Substitutions in a nanobody against a gamma-glutamylcyclotransferase family protein

Our target is a gamma-glutamylcyclotransferase family protein from Rhodothermales: MTNAPSHLMTYGSLMQATGMQQKLGVAPQLAFEAPCHVHGRLYDLGDFPGAVPVQEGAGDDEDATVQGELYRLRSTNVLTRIDQYEGYDPNRESASLFVRRPVIAKPMDIRAWIYWYNGSVDGVPVVESGQWPAGHQGAA

Our binder starts as this nanobody, numbered sequentially along its chain: QVQLVESGGGLVQPGGRLRLSCAASGFTSKGYTMQWYRQSPGTERELVAAIISHNDATDYGDSVKGRFTISRDNAKTTVYLEMNSLKPEDTATYYCSARVKGDQYWGRGTQVTVSS

Here is the predicted structure of the unmutated complex.
């Protein structure tokens, strides 16, 4: 039995402060609830970050967190638009830039959608704080 | 600005081969995908092949799988489409495209004609 998440966790270009929700016309469908975090590691891709999941019990990686914002989805139809923005195609996941998966948003333990980065992180700087922007990594 | 310039199109006989190139510039992000699309007159553009910039994961349209190969030169952000065993049905304008989040960029296209 699948209860699809009714929430979305954002950690990058879709967070409130970026203005992207308004630019995409999705802001009316996203009701901010709280700051949150998830298990994951955050990387600096330049203009936006990418998070990758970490395995529980994988030593130091099990403590890695990604900080973000939790939203209630007022309509699941909004996910079609956000998928397009994130480059997620469920019919072509291997070629998707980001992939949408359920995750547990902490500390409230709410199931939420997250967009995980789907490319290699070799040579990509880690955002050690897990928080974007982290004093802007591209600034010299 | 992202700019995409295709080259390598032309006239070829059935069973022949062509290599298309797409020179890309202006990316400020490490995370993007690149694609080839094609369009024949009176039809919608269809995805031919896609590649992710970092891990070179690829995907192909069903009609070209096994015949076409997408690849990339990381140093110059150039993407290639190797087209083998060409058929008259492959005749189309081929467009290079790039996607960075919700922004999608297009080249002007290059014509491929497969005719005896």
């Amino acid at each position: 039995m699948t209860n699809a998440p009714s929430h979305l966790m954002t950690y990058g270009s879709l967070m409130q402060a970026t203005g992207m929700q308004q630019k995409l016309g999705v802001a009316p469908q996203l009701a901010f609830e709280a700051p949150c975090h998830v298990h994951g590691r955050l990387y600096d891709l330049g203009d936006f970050p990418g998070a990758v999941p970490v395995q529980e019990g994988a030593g130091d990686d099990e403590d890695a967190t990604v900080q973000g914002e939790l939203y209630r989805l007022r309509s699941t139809n909004v996910l079609t638009r956000i998928d397009q923005y994130e480059g997620y195609d469920p019919n072509r996941e291997s070629a998707s830039l980001f992939v949408r998966r359920p995750v547990i948003a902490k500390p409230m333990d709410i199931r939420a959608w997250i967009y995980w980065y789907n490319g290699s992180v070799d040579g990509v700087p880690v955002v050690e704080s897990g928080q974007w922007p982290a004093g802007h990594q591209g600034a010299a | 600005q992202v700019q995409l310039v295709e080259s390598g199109g032309g006239l070829v006989q059935p069973g022949g081969r062509l290599r298309l190139s797409c020179a890309a510039s202006g990316f400020t992000s490490k995370g993007y995908t690149m694609q080839w699309y094609r369009q024949s007159p009176g039809t919608e553009r269809e995805l031919v092949a896609a590649i992710i910039s970092h891990n070179d994961a690829t995907d192909y349209g069903d009609s070209v799988k096994g015949r076409f190969t997408i690849s990339r030169d990381n140093a110059k952000t150039t993407v290639y489409l190797e087209m083998n065993s060409l058929k008259p049905e492959d005749t189309a304008t081929y467009y290079c495209s790039a996607r960075v989040k919700g922004d999608q960029y297009w080249g002007r296209g290059t014509q491929v004609t497969v005719s005896s």

Every structure and outcome here comes from computed predictions of the interface, and none from measurement.

The first candidate carries H54Y, K101L and G102I, and the prediction is greatly weakened binding relative to the starting design, our reference. In that reference, H54 rests against target S120, and G102 shares a backbone hydrogen bond with target Y85. K101 lies against the target's F48, Y85 and F98 and forms a salt bridge with its E86. Leucine cannot supply that charge, but the candidate has no reliable pose, and we cannot divide the blame among the substitutions.

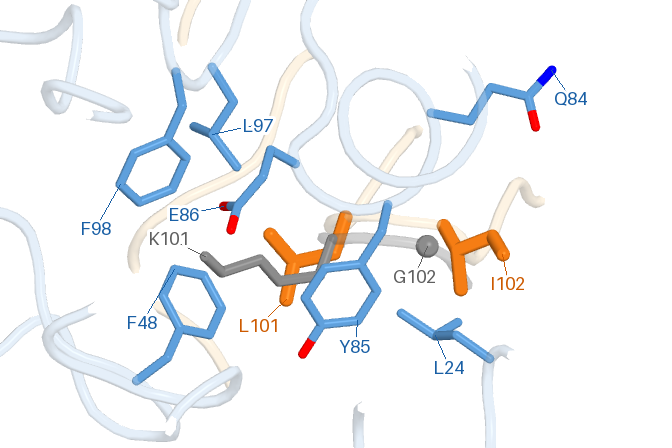
K101L and G102I near target F48, Y85, E86 and F98, with old side chains gray, new ones orange and target residues blue. Only one of the repeated predictions is pictured each time, with dashes for its possible hydrogen bonds; the text follows the consensus of the predictions, so the two can differ.

Next, a single change is made to the binder, K101G, and the predicted outcome is a decline in binding. Its placement on the target is uncertain. Glycine removes both the hydrocarbon stem that lay against the aromatic rings and the charged tip that met target E86, so either loss could matter.

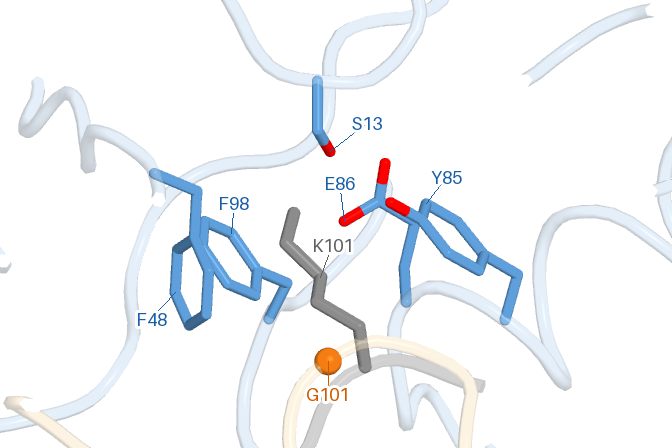
K101G laid onto the reference pose, with target F48, Y85, E86 and F98.

Binding to the target under K101A is predicted to be impaired, again without a dependable pose. Alanine restrains the backbone more than glycine does, which suggests that the trouble goes beyond loop flexibility to the missing lysine side chain.

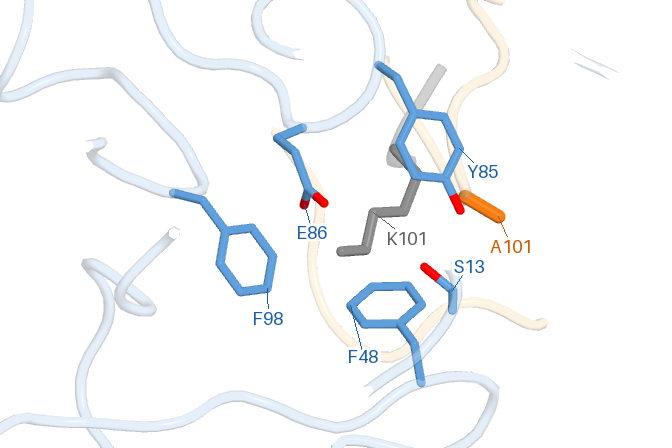
K101A placed on the reference pose, beside target F48, Y85, E86 and F98.

With K101E, modelled binding deteriorates sharply versus the reference. We have no trustworthy pose to inspect, but in the old arrangement a negative charge would face target E86, plausibly turning attraction into repulsion.

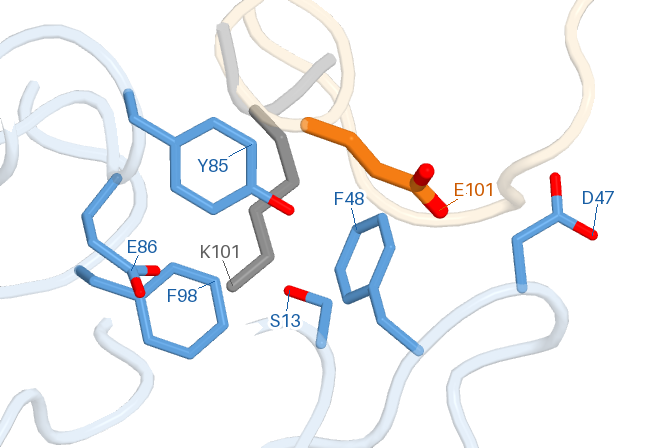
K101E overlaid on the reference pose, with target D47, F48, Y85 and E86.

Relative to the reference, T33I makes the predicted interaction neither clearly stronger nor weaker. Threonine touches target L97, and isoleucine, which also branches close to the backbone, keeps that contact and reaches target S96. The added contact brings no evident gain, so we keep the starting design.

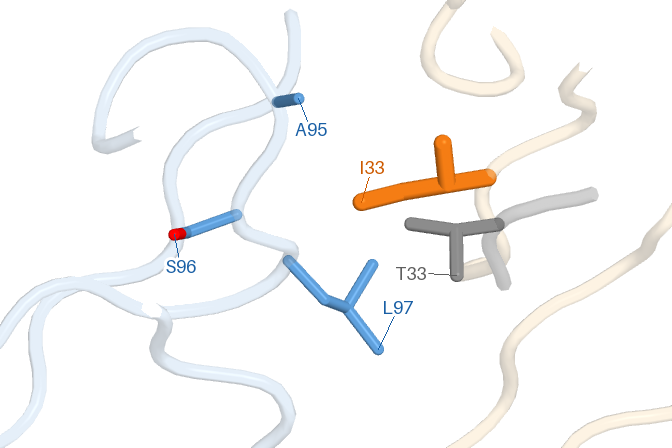
T33I beside target A95, S96 and L97.

For H54R, the prediction is improved binding relative to the reference. In CDR2, histidine lay against target S120, whereas arginine lies along target N118 and G119. Elsewhere, binder K30 gains packing against target L45. The longer, more flexible side chain may fit this polar loop more comfortably. We carry H54R forward in a new reference.

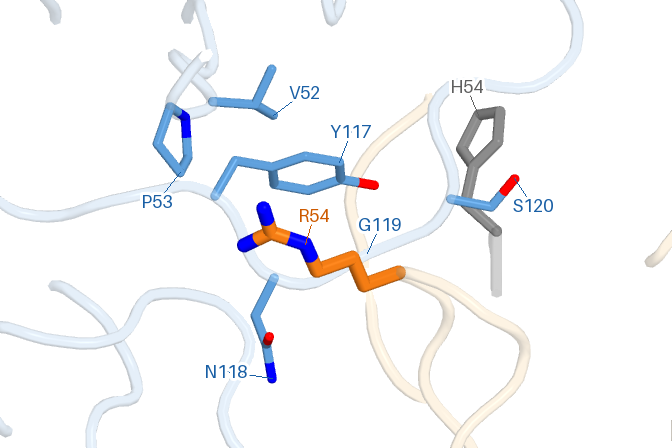
H54R near target N118, G119 and S120, with the old binder laid onto the new pose.

We now change the binder by T33L, and the expected outcome is a decline in binding. This CDR1 position gives up target L97 and touches target A95 instead. Since isoleucine is the same size and was tolerated, shape seems to matter: leucine branches one carbon farther out.

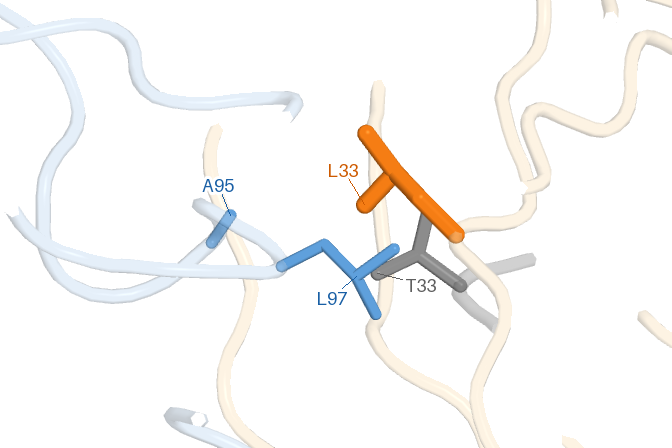
T33L with target A95 and L97.

Binding under K101R is computed to be impaired. Arginine keeps the packing against target F48, Y85 and F98, keeps the salt bridge to target E86, and adds a hydrogen bond to target S13. These contacts don't explain the decline. Perhaps the site suits lysine's compact tip better than a broad guanidinium group.

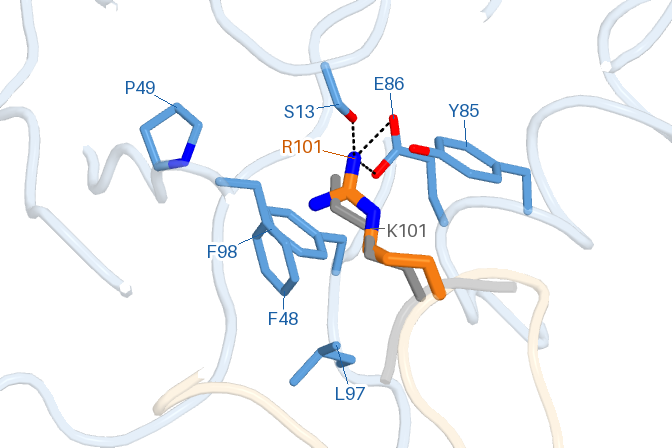
K101R among target S13, F48, Y85, E86 and F98.

Relative to the reference, S29W makes the predicted interaction much weaker. This CDR1 serine hydrogen-bonds to the backbone of target L45 and sits against target F48. The candidate cannot be placed with confidence, but tryptophan lacks the hydroxyl and is probably too bulky for so close an approach.

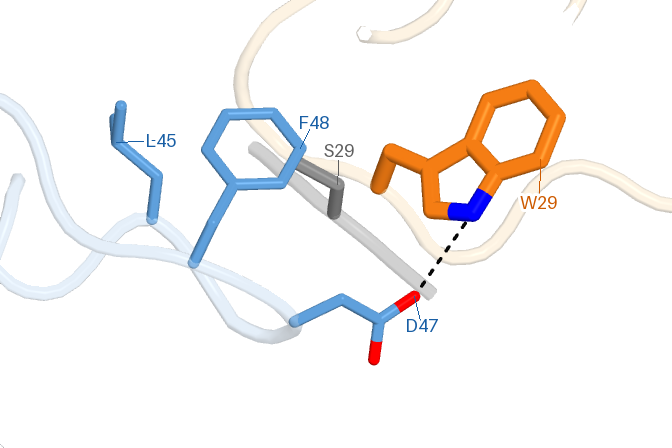
S29W beside target L45, D47 and F48.

For S53Y, the prediction is weakened binding. In the reference, this CDR2 serine touches target S120, while tyrosine finds no consistent partner on the target. The ring may simply not fit where the small side chain did.

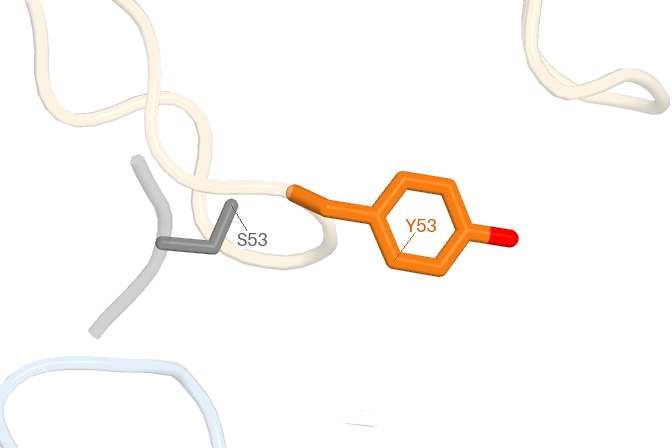
S53Y, with the old binder laid onto the new pose and no target residue near enough to draw.

The next change to the binder is T58A, and the predicted outcome is an improvement in binding. Both threonine and alanine only graze target S94, so direct contacts offer no explanation, although an effect on the shape of CDR2 is possible. T58A joins H54R in the reference.

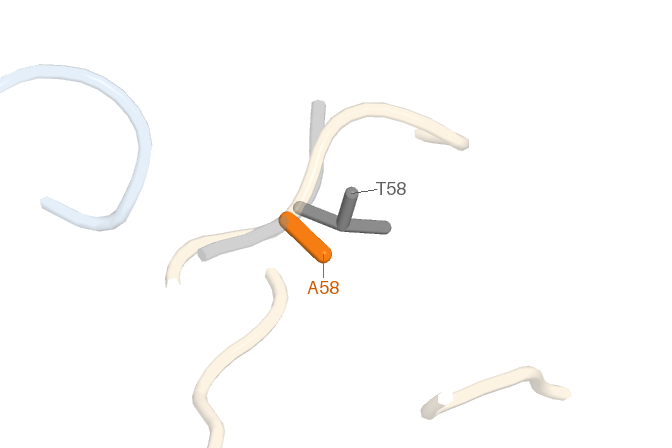
T58A, with no target residue close enough to show.

Binding under K30W, R54G and V100I together is expected to be impaired. Tryptophan keeps K30's backbone hydrogen bond to target L45 and its packing on target L45 and V124, but trades target P125 for G123. R54, which in this reference touches target S120 and hydrogen-bonds to the backbones of target S120 and D122, gives way to a glycine with only a backbone bond to S120. Isoleucine meets target F48 as valine did, and binder T33 loses target L97. The lost contacts could account for the decline, but no substitution is tested alone.

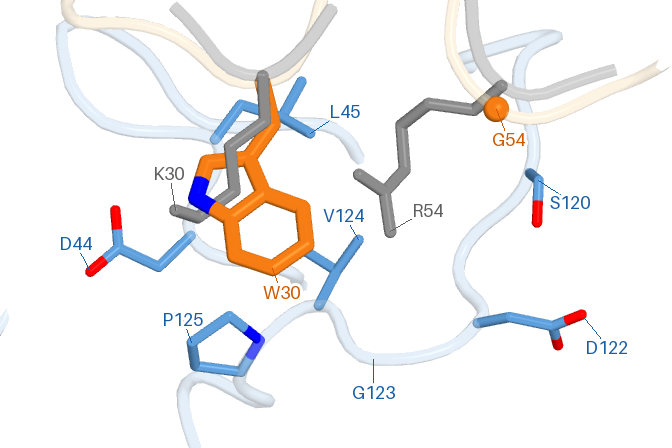
K30W and R54G with target L45, S120, D122, G123, V124 and P125.

With G102F, predicted binding deteriorates versus the reference. Phenylalanine brings CDR3 against target L24, R81, Q84 and Y85, but glycine's backbone hydrogen bond to Y85 disappears. We might infer that glycine permits a backbone arrangement worth more than the added packing.

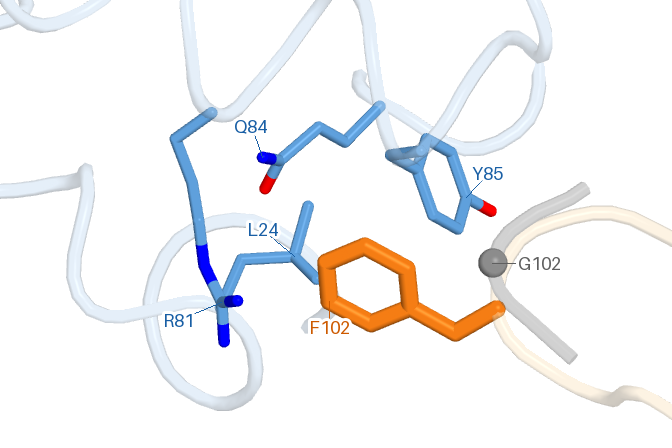
G102F among target L24, R81, Q84 and Y85.

Relative to the reference, K30I, N55S and A57S together make the predicted interaction stronger. Isoleucine loses lysine's contact with target P125 but keeps the backbone bond to target L45 and the packing on target L45 and V124, hydrophobic neighbors that should suit it. Position 55 gives up its hydrogen bonds to the backbones of target N118 and S120, along with its contact with target G119. Position 57, previously without a stable contact, now hydrogen-bonds to the backbone of target S94. The credit belongs to the set, and we carry all three forward.

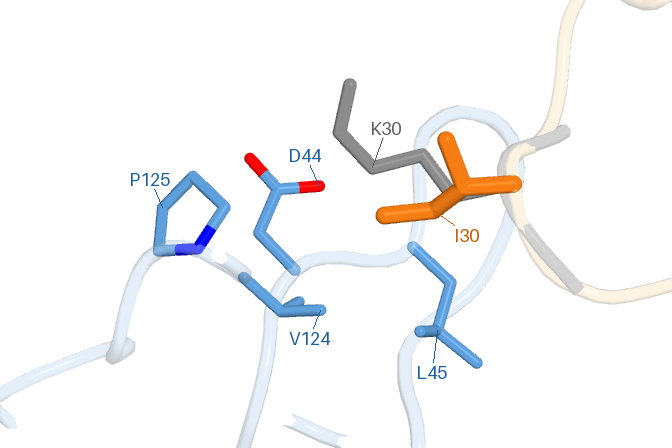
K30I beside target D44, L45, V124 and P125.

For T33F, the prediction is greatly weakened binding relative to the reference. Phenylalanine retains target L97 and adds target A95 and S96. However, binder I52 loses target S96, and binder S57 and A58 lose their hydrogen bonds to target S94. The ring appears to wedge this target loop away from CDR2.

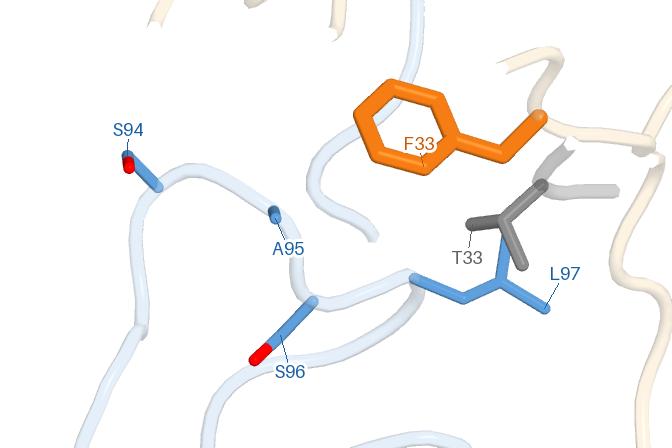
T33F with target S94, A95, S96 and L97.

The best design overall therefore carries K30I, H54R, N55S, A57S and T58A. Its interface is confidently modelled, and it is predicted to bind far better than the start: QVQLVESGGGLVQPGGRLRLSCAASGFTSIGYTMQWYRQSPGTERELVAAIISRSDSADYGDSVKGRFTISRDNAKTTVYLEMNSLKPEDTATYYCSARVKGDQYWGRGTQVTVSS

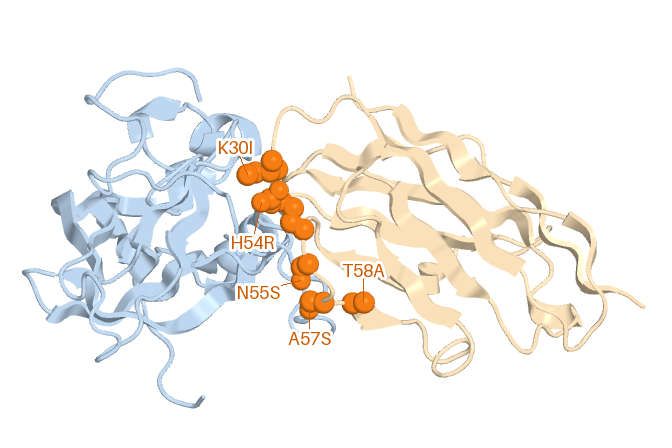
The whole final complex, with the target pale blue, the binder pale orange and side chains that differ from the start as orange spheres.

So what does this target want from a binder? In CDR3, the predictions favor lysine at 101, with its stem against target F48, Y85 and F98 and its charge paired with target E86. Beside it, they prefer glycine to phenylalanine at 102, although its backbone bond is not among the final contacts. In CDR1, they favor a small hydrogen-bonding serine at 29 and threonine or isoleucine at 33, against target L97. In CDR2, they favor arginine at 54 and alanine at 58. Isoleucine at 30, against target L45 and V124, is favored as a package with serines at 55 and 57.

Other contacts persist without being tested individually: binder T28 with target D47, binder R99 with target Q84, binder V100 with target F48, and binder L47, D59 and Y60 around target R92. The predictions argue against shortening K101, reversing its charge or even exchanging it for arginine, against leucine at 33, and against large rings at 29, 33, 53 and 102, even where those rings touch more of the target.